Student: The target is a response regulator from Telmatobacter sp. DSM 110680: METKRPKVLVIDDEPTHADTLAMVLNISGFEAIAAHSATHGVDLAMQTAFDYLVTDVVMNGMNGIDAAIAIHRLLPNCRILLISGNNDTSPLLDAAIAQGHAFDILAKPVHPTVLLSYLRAPAGTIPE

The starting nanobody, numbered sequentially, is: EVQLVESGGGLVQAGGSLRLSCVASGIDIGELIIAWYRQPPGNERDWVATIVGDDTALADSVKGRFTVSRDNAKNTLYLQMNSLEPEDTATYYCWDWDREIWGQGTLVTVSS

Predicted starting complex, target first:
Amino acid sequence: METKRPKVLVIDDEPTHADTLAMVLNISGFEAIAAHSATHGVDLAMQTAFDYLVTDVVMNGMNGIDAAIAIHRLLPNCRILLISGNNDTSPLLDAAIAQGHAFDILAKPVHPTVLLSYLRAPAGTIPE
Amino acid sequence: EVQLVESGGGLVQAGGSLRLSCVASGIDIGELIIAWYRQPPGNERDWVATIVGDDTALADSVKGRFTVSRDNAKNTLYLQMNSLEPEDTATYYCWDWDREIWGQGTLVTVSS
């Protein structure tokens, strides 16, 4: 019995960073697709049911928190992980919390093995 | 501060081999995810290979000809390039994913 590879959407407006993370995830047992903008990422989420979203927070145009909110509405079962810099995310995170959104966050610098361990950890939280 | 320095480039005839080195300073190489990129003359940088932990991935154009390895004692990542072709001519860079740091590059020229 072979398990299906979890589908991961990676959003980062730095193409080399986004593409490389997707490649890392693909060799690590995931099925990852990179989007180079939040808008492109939301469009992909309309077409494909992703199991995970990994997104940078500060991006040109739509930020990663707005993308996460939009994708959560499209894909309520998608587990969302934000990647944030210390100085550039606090006001955005506060606004999201005020709207009732609590997303998991890894602060930069992110070691990829830490990211992989996080994604492989059991998603045992089923809040009701 | 993390720095990456590539070396080992040079002129080689088609069918030949070269081994490139990427020496890291400021952090242990085993704690890095490093990608090799190459920039052919007049073109954009293309992905070549990625290593994370013990896992590696290679671009289709170099599979079976290139391999990636590391030597933790020397804090060095290697790119072994065999069966070189003229289209492999490029400046080769290593790149640290987490810090988005590029090395300075090493030029490989493959003559026919």
């Amino acid at each position: 019995m072979e398990t299906k590879r979890p589908k991961v959407l990676v959003i980062d407006d730095e193409p080399t960073h986004a593409d490389t993370l997707a490649m890392v995830l693909n060799i690590s047992g995931f099925e990852a697709i990179a989007a180079h903008s939040a808008t492109h990422g939301v469009d992909l989420a309309m077409q494909t049911a992703f199991d995970y979203l990994v997104t940078d927070v500060v991006m040109n145009g739509m930020n990663g928190i707005d993308a996460a909110i939009a994708i959560h509405r499209l894909l309520p079962n998608c587990r969302i992980l934000l990647i944030s810099g210390n100085n550039d995310t606090s006001p955005l995170l506060d606004a999201a919390i005020a709207q009732g959104h609590a997303f998991d966050i890894l602060a930069k610098p992110v070691h990829p093995t830490v990211l992989l361990s996080y994604l492989r950890a059991p998603a045992g939280t089923i809040p009701e | 501060e993390v720095q990456l320095v590539e070396s080992g480039g040079g002129l080689v005839q088609a069918g030949g081999s070269l081994r490139l080195s990427c020496v890291a300073s400021g952090i242990d190489i085993g704690e890095l995810i490093i990608a090799w990129y190459r920039q052919p003359p007049g073109n954009e940088r293309d992905w070549v290979a990625t290593i994370v932990g013990d896992d590696t991935a290679l671009a289709d154009s170099v599979k079976g000809r290139f391999t990636v390895s590391r030597d933790n004692a020397k804090n060095t990542l290697y790119l072994q390039m065999n069966s070189l072709e003229p289209e492999d001519t490029a400046t080769y860079y290593c790149w640290d994913w987490d810090r988005e740091i590029w090395g300075q590059g090493t030029l490989v020229t493959v003559s026919s």

All structures and binding effects here are computed, not measured.

The first round is L32->Y/D98->V. What do these binder residues touch, and what happens?

Tutor: L32 in CDR1 has no lasting contact, while D98 in CDR3 rests on target P109 and V110 and hydrogen-bonds to the V110 backbone. The pair ranks lower, and the binder cannot be placed reliably. Valine's side chain cannot hydrogen-bond, which may matter, though tyrosine's bulk could too.

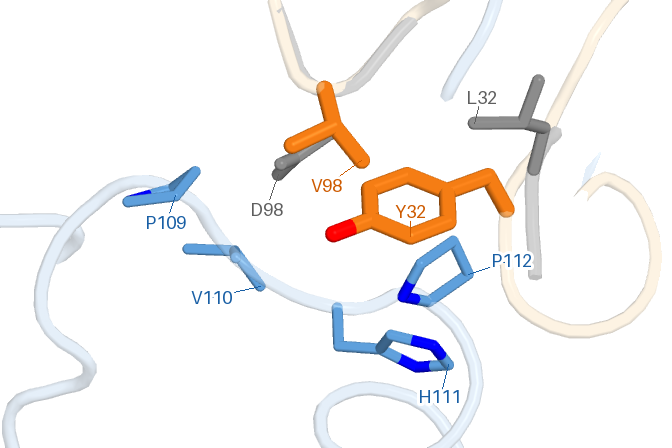
L32->Y/D98->V near target P109, V110 and H111, with old side chains gray, new ones orange and target residues blue. Throughout, dashed lines are the polar contacts of just the one model drawn; the text counts only contacts that most of the models share.

Student: Back on the starting sequence, what about E31->S/E100->H? Binder E31 grazes target H111, and E100 lies against target H17, near the similarly charged E14.

Tutor: Computed binding goes down, and the binder's position becomes uncertain. Removing a charge repulsion sounds attractive, but these contacts don't explain the result.

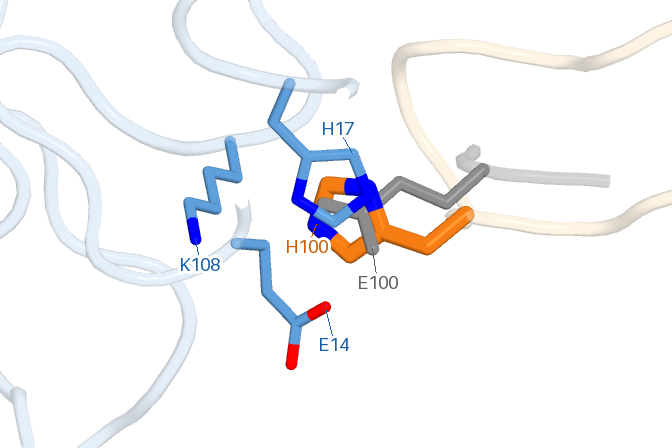
E100->H near target E14, H17 and K108.

Student: Next is I33->V/W97->I. I33 sits on target V24 and P112. W97 touches target H17, T20, L21 and V110, with two hydrogen bonds to H17.

Tutor: That is computed to be unfavorable, with no dependable binding arrangement. Both side chains shrink, probably leaving a largely hydrophobic surface poorly covered.

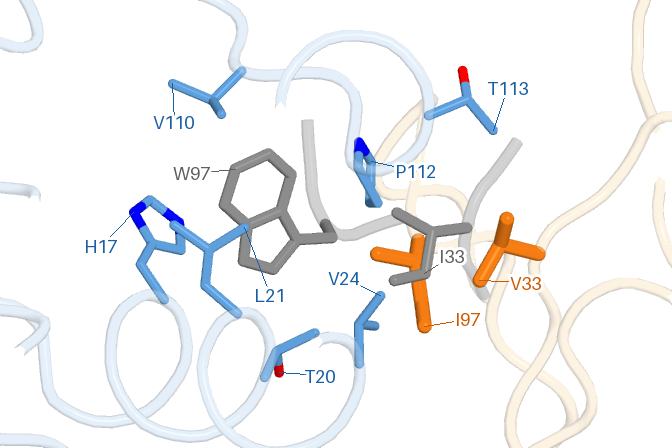
I33->V/W97->I near target H17, L21, V24 and P112.

Student: And T56->P/W97->F? T56 in CDR2 only brushes target I27, and W97 is in that same patch.

Tutor: This ranks higher and becomes the parent sequence. F97 keeps all four neighbors and its own backbone hydrogen bond to H17, losing the bond to H17's backbone. A smaller aromatic ring apparently suffices. P56 still only brushes I27, but might stiffen its loop; either mutation could be responsible.

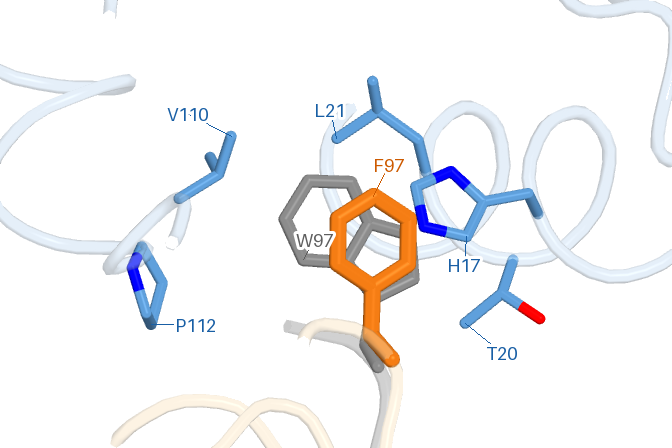
W97->F near target H17, T20, L21 and V110.

Student: How does I33->V/E100->S fare, changing the contacts with target V24, P112 and H17?

Tutor: It is predicted to be very harmful, leaving the complex ill-defined. Valine is one carbon shorter than isoleucine and may not span V24 and P112, while serine offers H17 little surface.

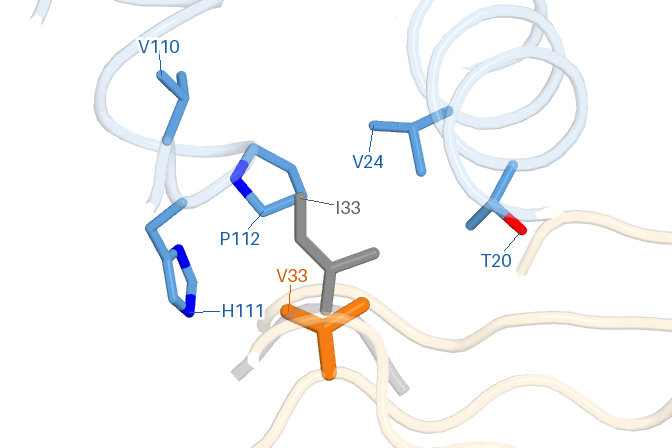
I33->V near target V24 and P112.

Student: What about F97->Y/D98->S? F97 touches target L21 and its neighbors, and D98 bonds to the V110 backbone.

Tutor: The variant ranks lower, without a trustworthy placement. Tyrosine's hydroxyl may suit the greasy surroundings poorly, or serine may fail to replace aspartate's hydrogen bond.

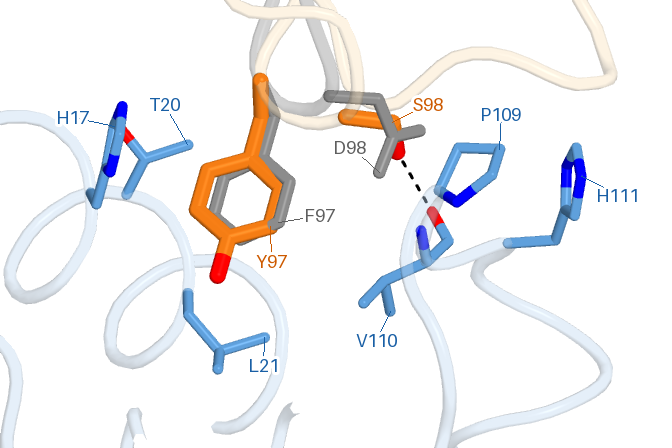
F97->Y/D98->S near target H17, L21, P109 and V110.

Student: Then P56->F/A57->M, in CDR2. P56 skims target I27, and A57 rests on it.

Tutor: Computed binding falls. M57 reaches target M23 as well as I27, while F56 makes no lasting contact. Losing proline's rigidity might outweigh the extra contact, but the contacts alone don't explain the drop.

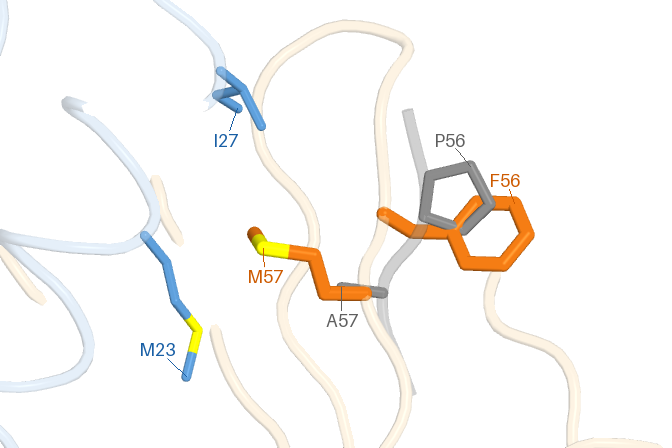
P56->F/A57->M near target M23 and I27, with the old binder laid onto the new pose.

Student: D55->N/D98->E makes two conservative swaps. D55 grazes target I27, and D98 holds the V110 backbone. What follows?

Tutor: The pair is computed to be strongly unfavorable, and no clear binding mode emerges. Glutamate keeps the charge but adds a carbon, so the hydrogen bond may depend on exact reach. N55 could also contribute.

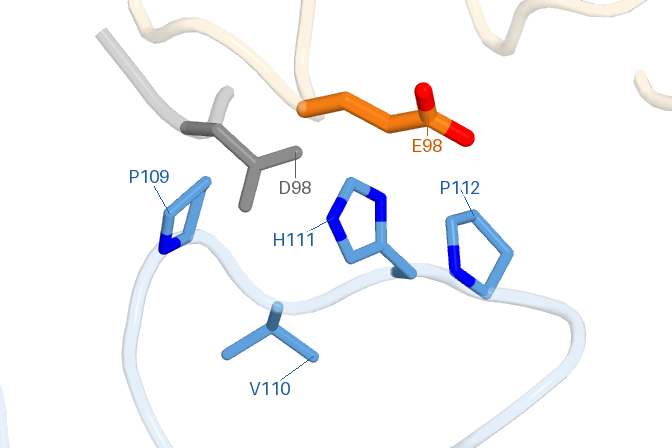
D98->E near target P109, V110 and H111.

Student: And W95->F/E100->N? In CDR3, W95 covers target T16, H17 and T20, with E100 also on H17.

Tutor: It ranks far lower, with the binder's placement unresolved. Phenylalanine probably covers less of this helix than tryptophan's double ring, though position 100 also loses its charge.

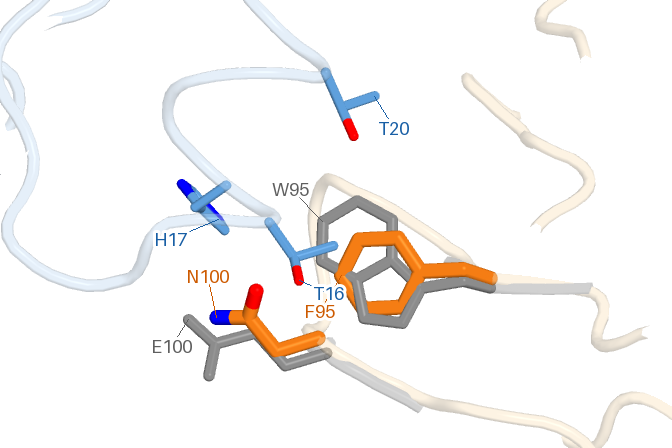
W95->F/E100->N near target T16, H17 and T20, with the variant laid onto the earlier design's pose.

Student: What of I33->T/W95->Y, at the V24 and P112 patch and that same target helix?

Tutor: Computed binding drops sharply, and the model finds no convincing fit. Threonine puts a polar group against hydrophobic residues, and tyrosine is again smaller than tryptophan. Either could be costly.

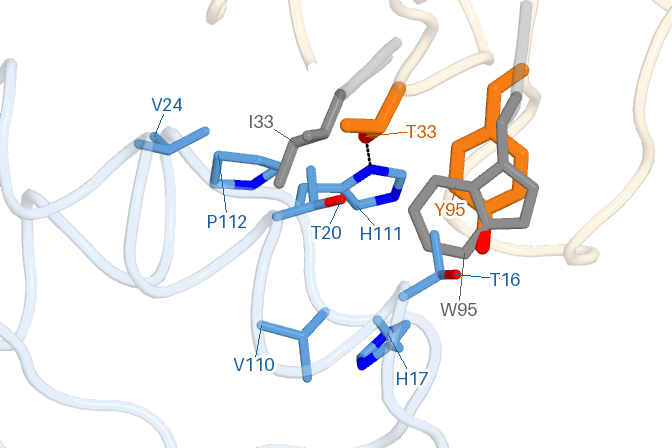
I33->T/W95->Y near target T16, H17, T20, V24 and P112.

Student: Next comes E31->D/E100->D. In the parent sequence, E31's backbone hydrogen-bonds to target H111, and E100 still touches H17 near E14.

Tutor: This is predicted to be helpful, and both mutations carry forward. D31 keeps the backbone bond, nestles against target H111 and T113, and hydrogen-bonds to T113. The shorter acid seems well placed at the start of that helix. D100 has the same neighbors as before, so the new contacts point to D31, without isolating it.

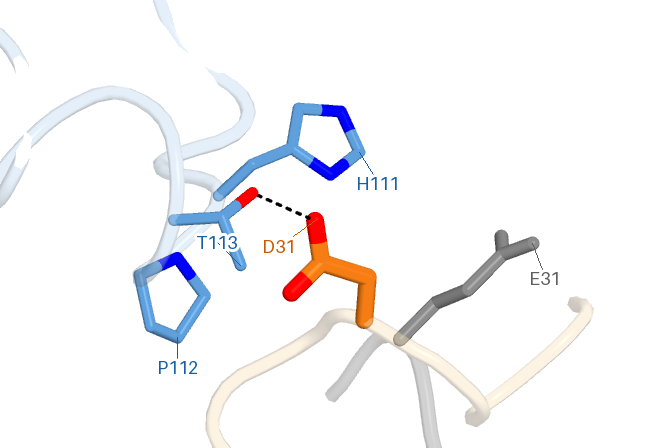
E31->D near target H111, P112 and T113.

Student: How about I33->V/V52->W? Both binder residues touch target V24 and P112, and V52 also meets I27.

Tutor: That ranks much lower, and the docking becomes unreliable. Enlarging one side chain evidently fails to offset shrinking its neighbor, and tryptophan may itself crowd the patch.

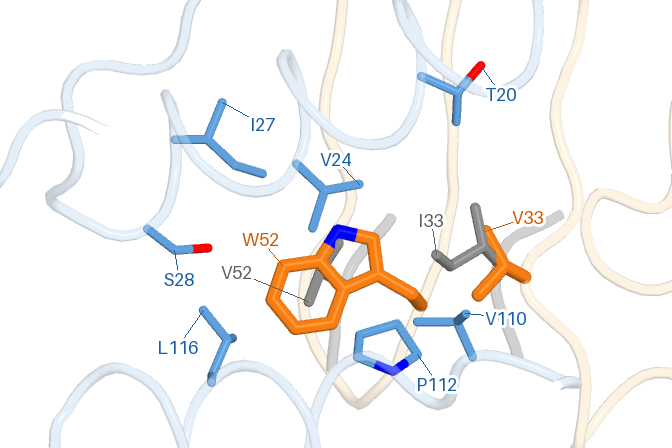
I33->V/V52->W near target V24, I27 and P112.

Student: And G53->Q/A57->V? G53 has no consistent target contact, while A57 sits on I27.

Tutor: Computed binding goes up, making this the parent sequence. Q53 lies against target P112 and hydrogen-bonds to T113, and V57 touches both M23 and I27. Binder D31 also gains a bond to the T113 backbone, and binder T50 meets M23. Both mutations plausibly fill unused space with matching chemistry.

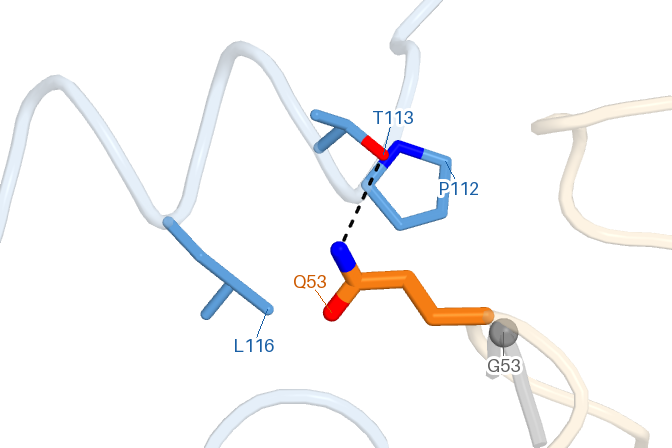
G53->Q near target P112 and T113.

Student: What happens with D31->Q/Q53->V? Both old residues bond to target T113, with D31 also on H111 and Q53 on P112.

Tutor: The pair is predicted to be severely harmful. Q31 only grazes H111 and P112, and V53 scarcely reaches P112. Binder Y37 loses its bond to target T20, although D98 gains contact with V110 and D100 a bond to H17. Losing the hydrogen bonds around T113 is the likely cost.

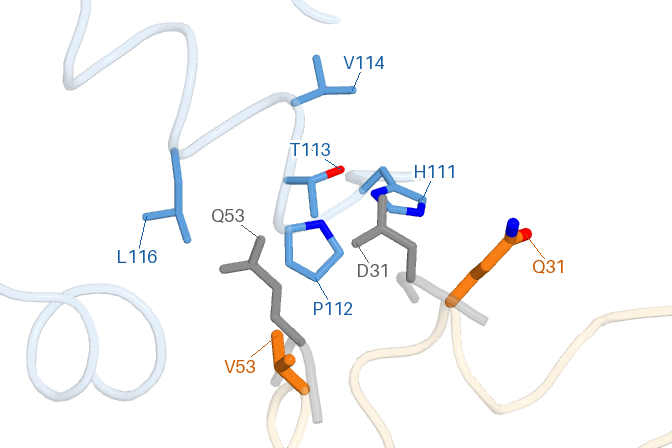
D31->Q/Q53->V near target H111, P112 and T113.

Student: Then V52->W/D98->L. V52 now touches target V24 and I27, while D98 touches P109 and bonds to the V110 backbone.

Tutor: It ranks far below the parent sequence. W52 adds target P112 and L116, but L98 trades aspartate's contacts for H111. Binder D31 loses its hold on H111 and its bond to the T113 backbone. Extra hydrophobic contact seems a poor exchange for those polar links.

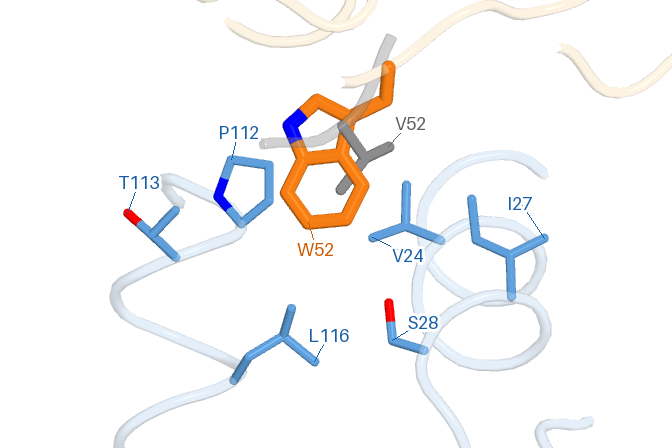
V52->W near target V24, I27, P112 and L116.

Student: What about I33->V/D98->L, with I33 on target V24 and P112, and D98 on that same P109 and V110 loop?

Tutor: Computed binding goes down steeply, with no settled orientation. Looser packing and a missing hydrogen bond probably combine.

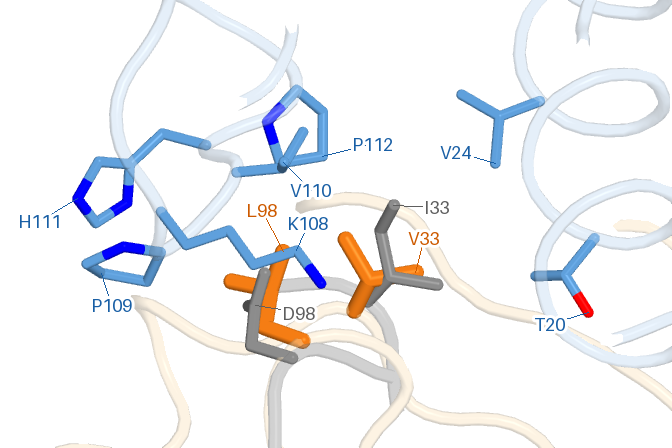
I33->V/D98->L near target V24, P109, V110 and P112, with the variant laid onto the earlier design's pose.

Student: And V52->E/F97->V? V52 covers target V24 and I27, and F97 covers H17, T20, L21 and V110.

Tutor: This is computed to be highly unfavorable, and the binder's location is unclear. Glutamate brings charge to a hydrophobic patch, while valine likely leaves a gap where the ring was.

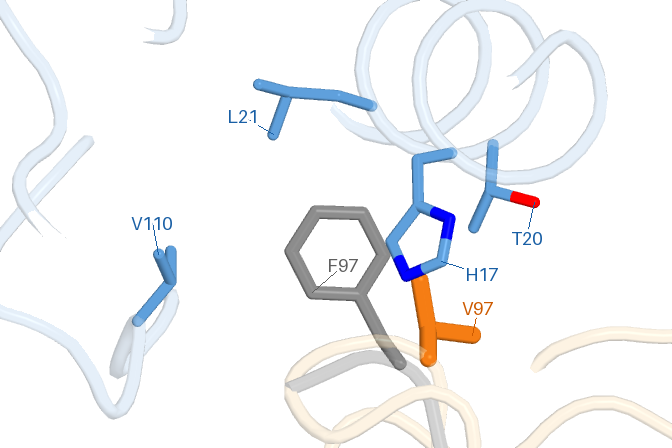
F97->V near target H17, T20, L21 and V110, with the variant laid onto the earlier design's pose.

Student: Which design comes out best overall?

Tutor: The one carrying E31->D/G53->Q/T56->P/A57->V/W97->F/E100->D. It ranks far above the start, with a moderately confident predicted interface. Its sequence is: EVQLVESGGGLVQAGGSLRLSCVASGIDIGDLIIAWYRQPPGNERDWVATIVQDDPVLADSVKGRFTVSRDNAKNTLYLQMNSLEPEDTATYYCWDFDRDIWGQGTLVTVSS

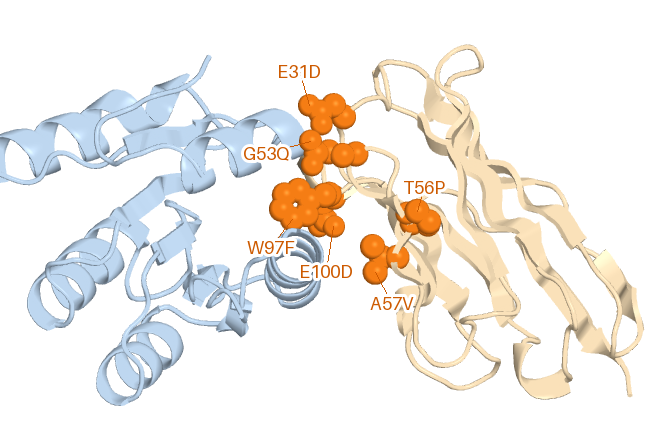
The final complex, with the target pale blue, the binder pale orange and side chains that differ from the start as orange spheres.

Student: So what does this target want from a binder?

Tutor: The predictions favor aromatic rings, binder W95 and F97, over target T16, H17, T20 and L21, supported by framework Y37. They favor modest hydrophobic side chains, I33, V52 and V57, across target M23, V24, I27 and P112, with framework W47 on M23. Along the target's P109 to T113 stretch, they favor precisely placed hydrogen bonds from D31, Q53 and D98. An acid at binder position 100 is tolerated despite target E14.

They argue against shrinking I33 or W95, removing the ring at 97, putting bulk or charge at 52, and replacing D98, even with glutamate. Because mutations always come in pairs, these preferences are inferences, best supported at I33 and D98, where every replacement appears in a lower-ranking design.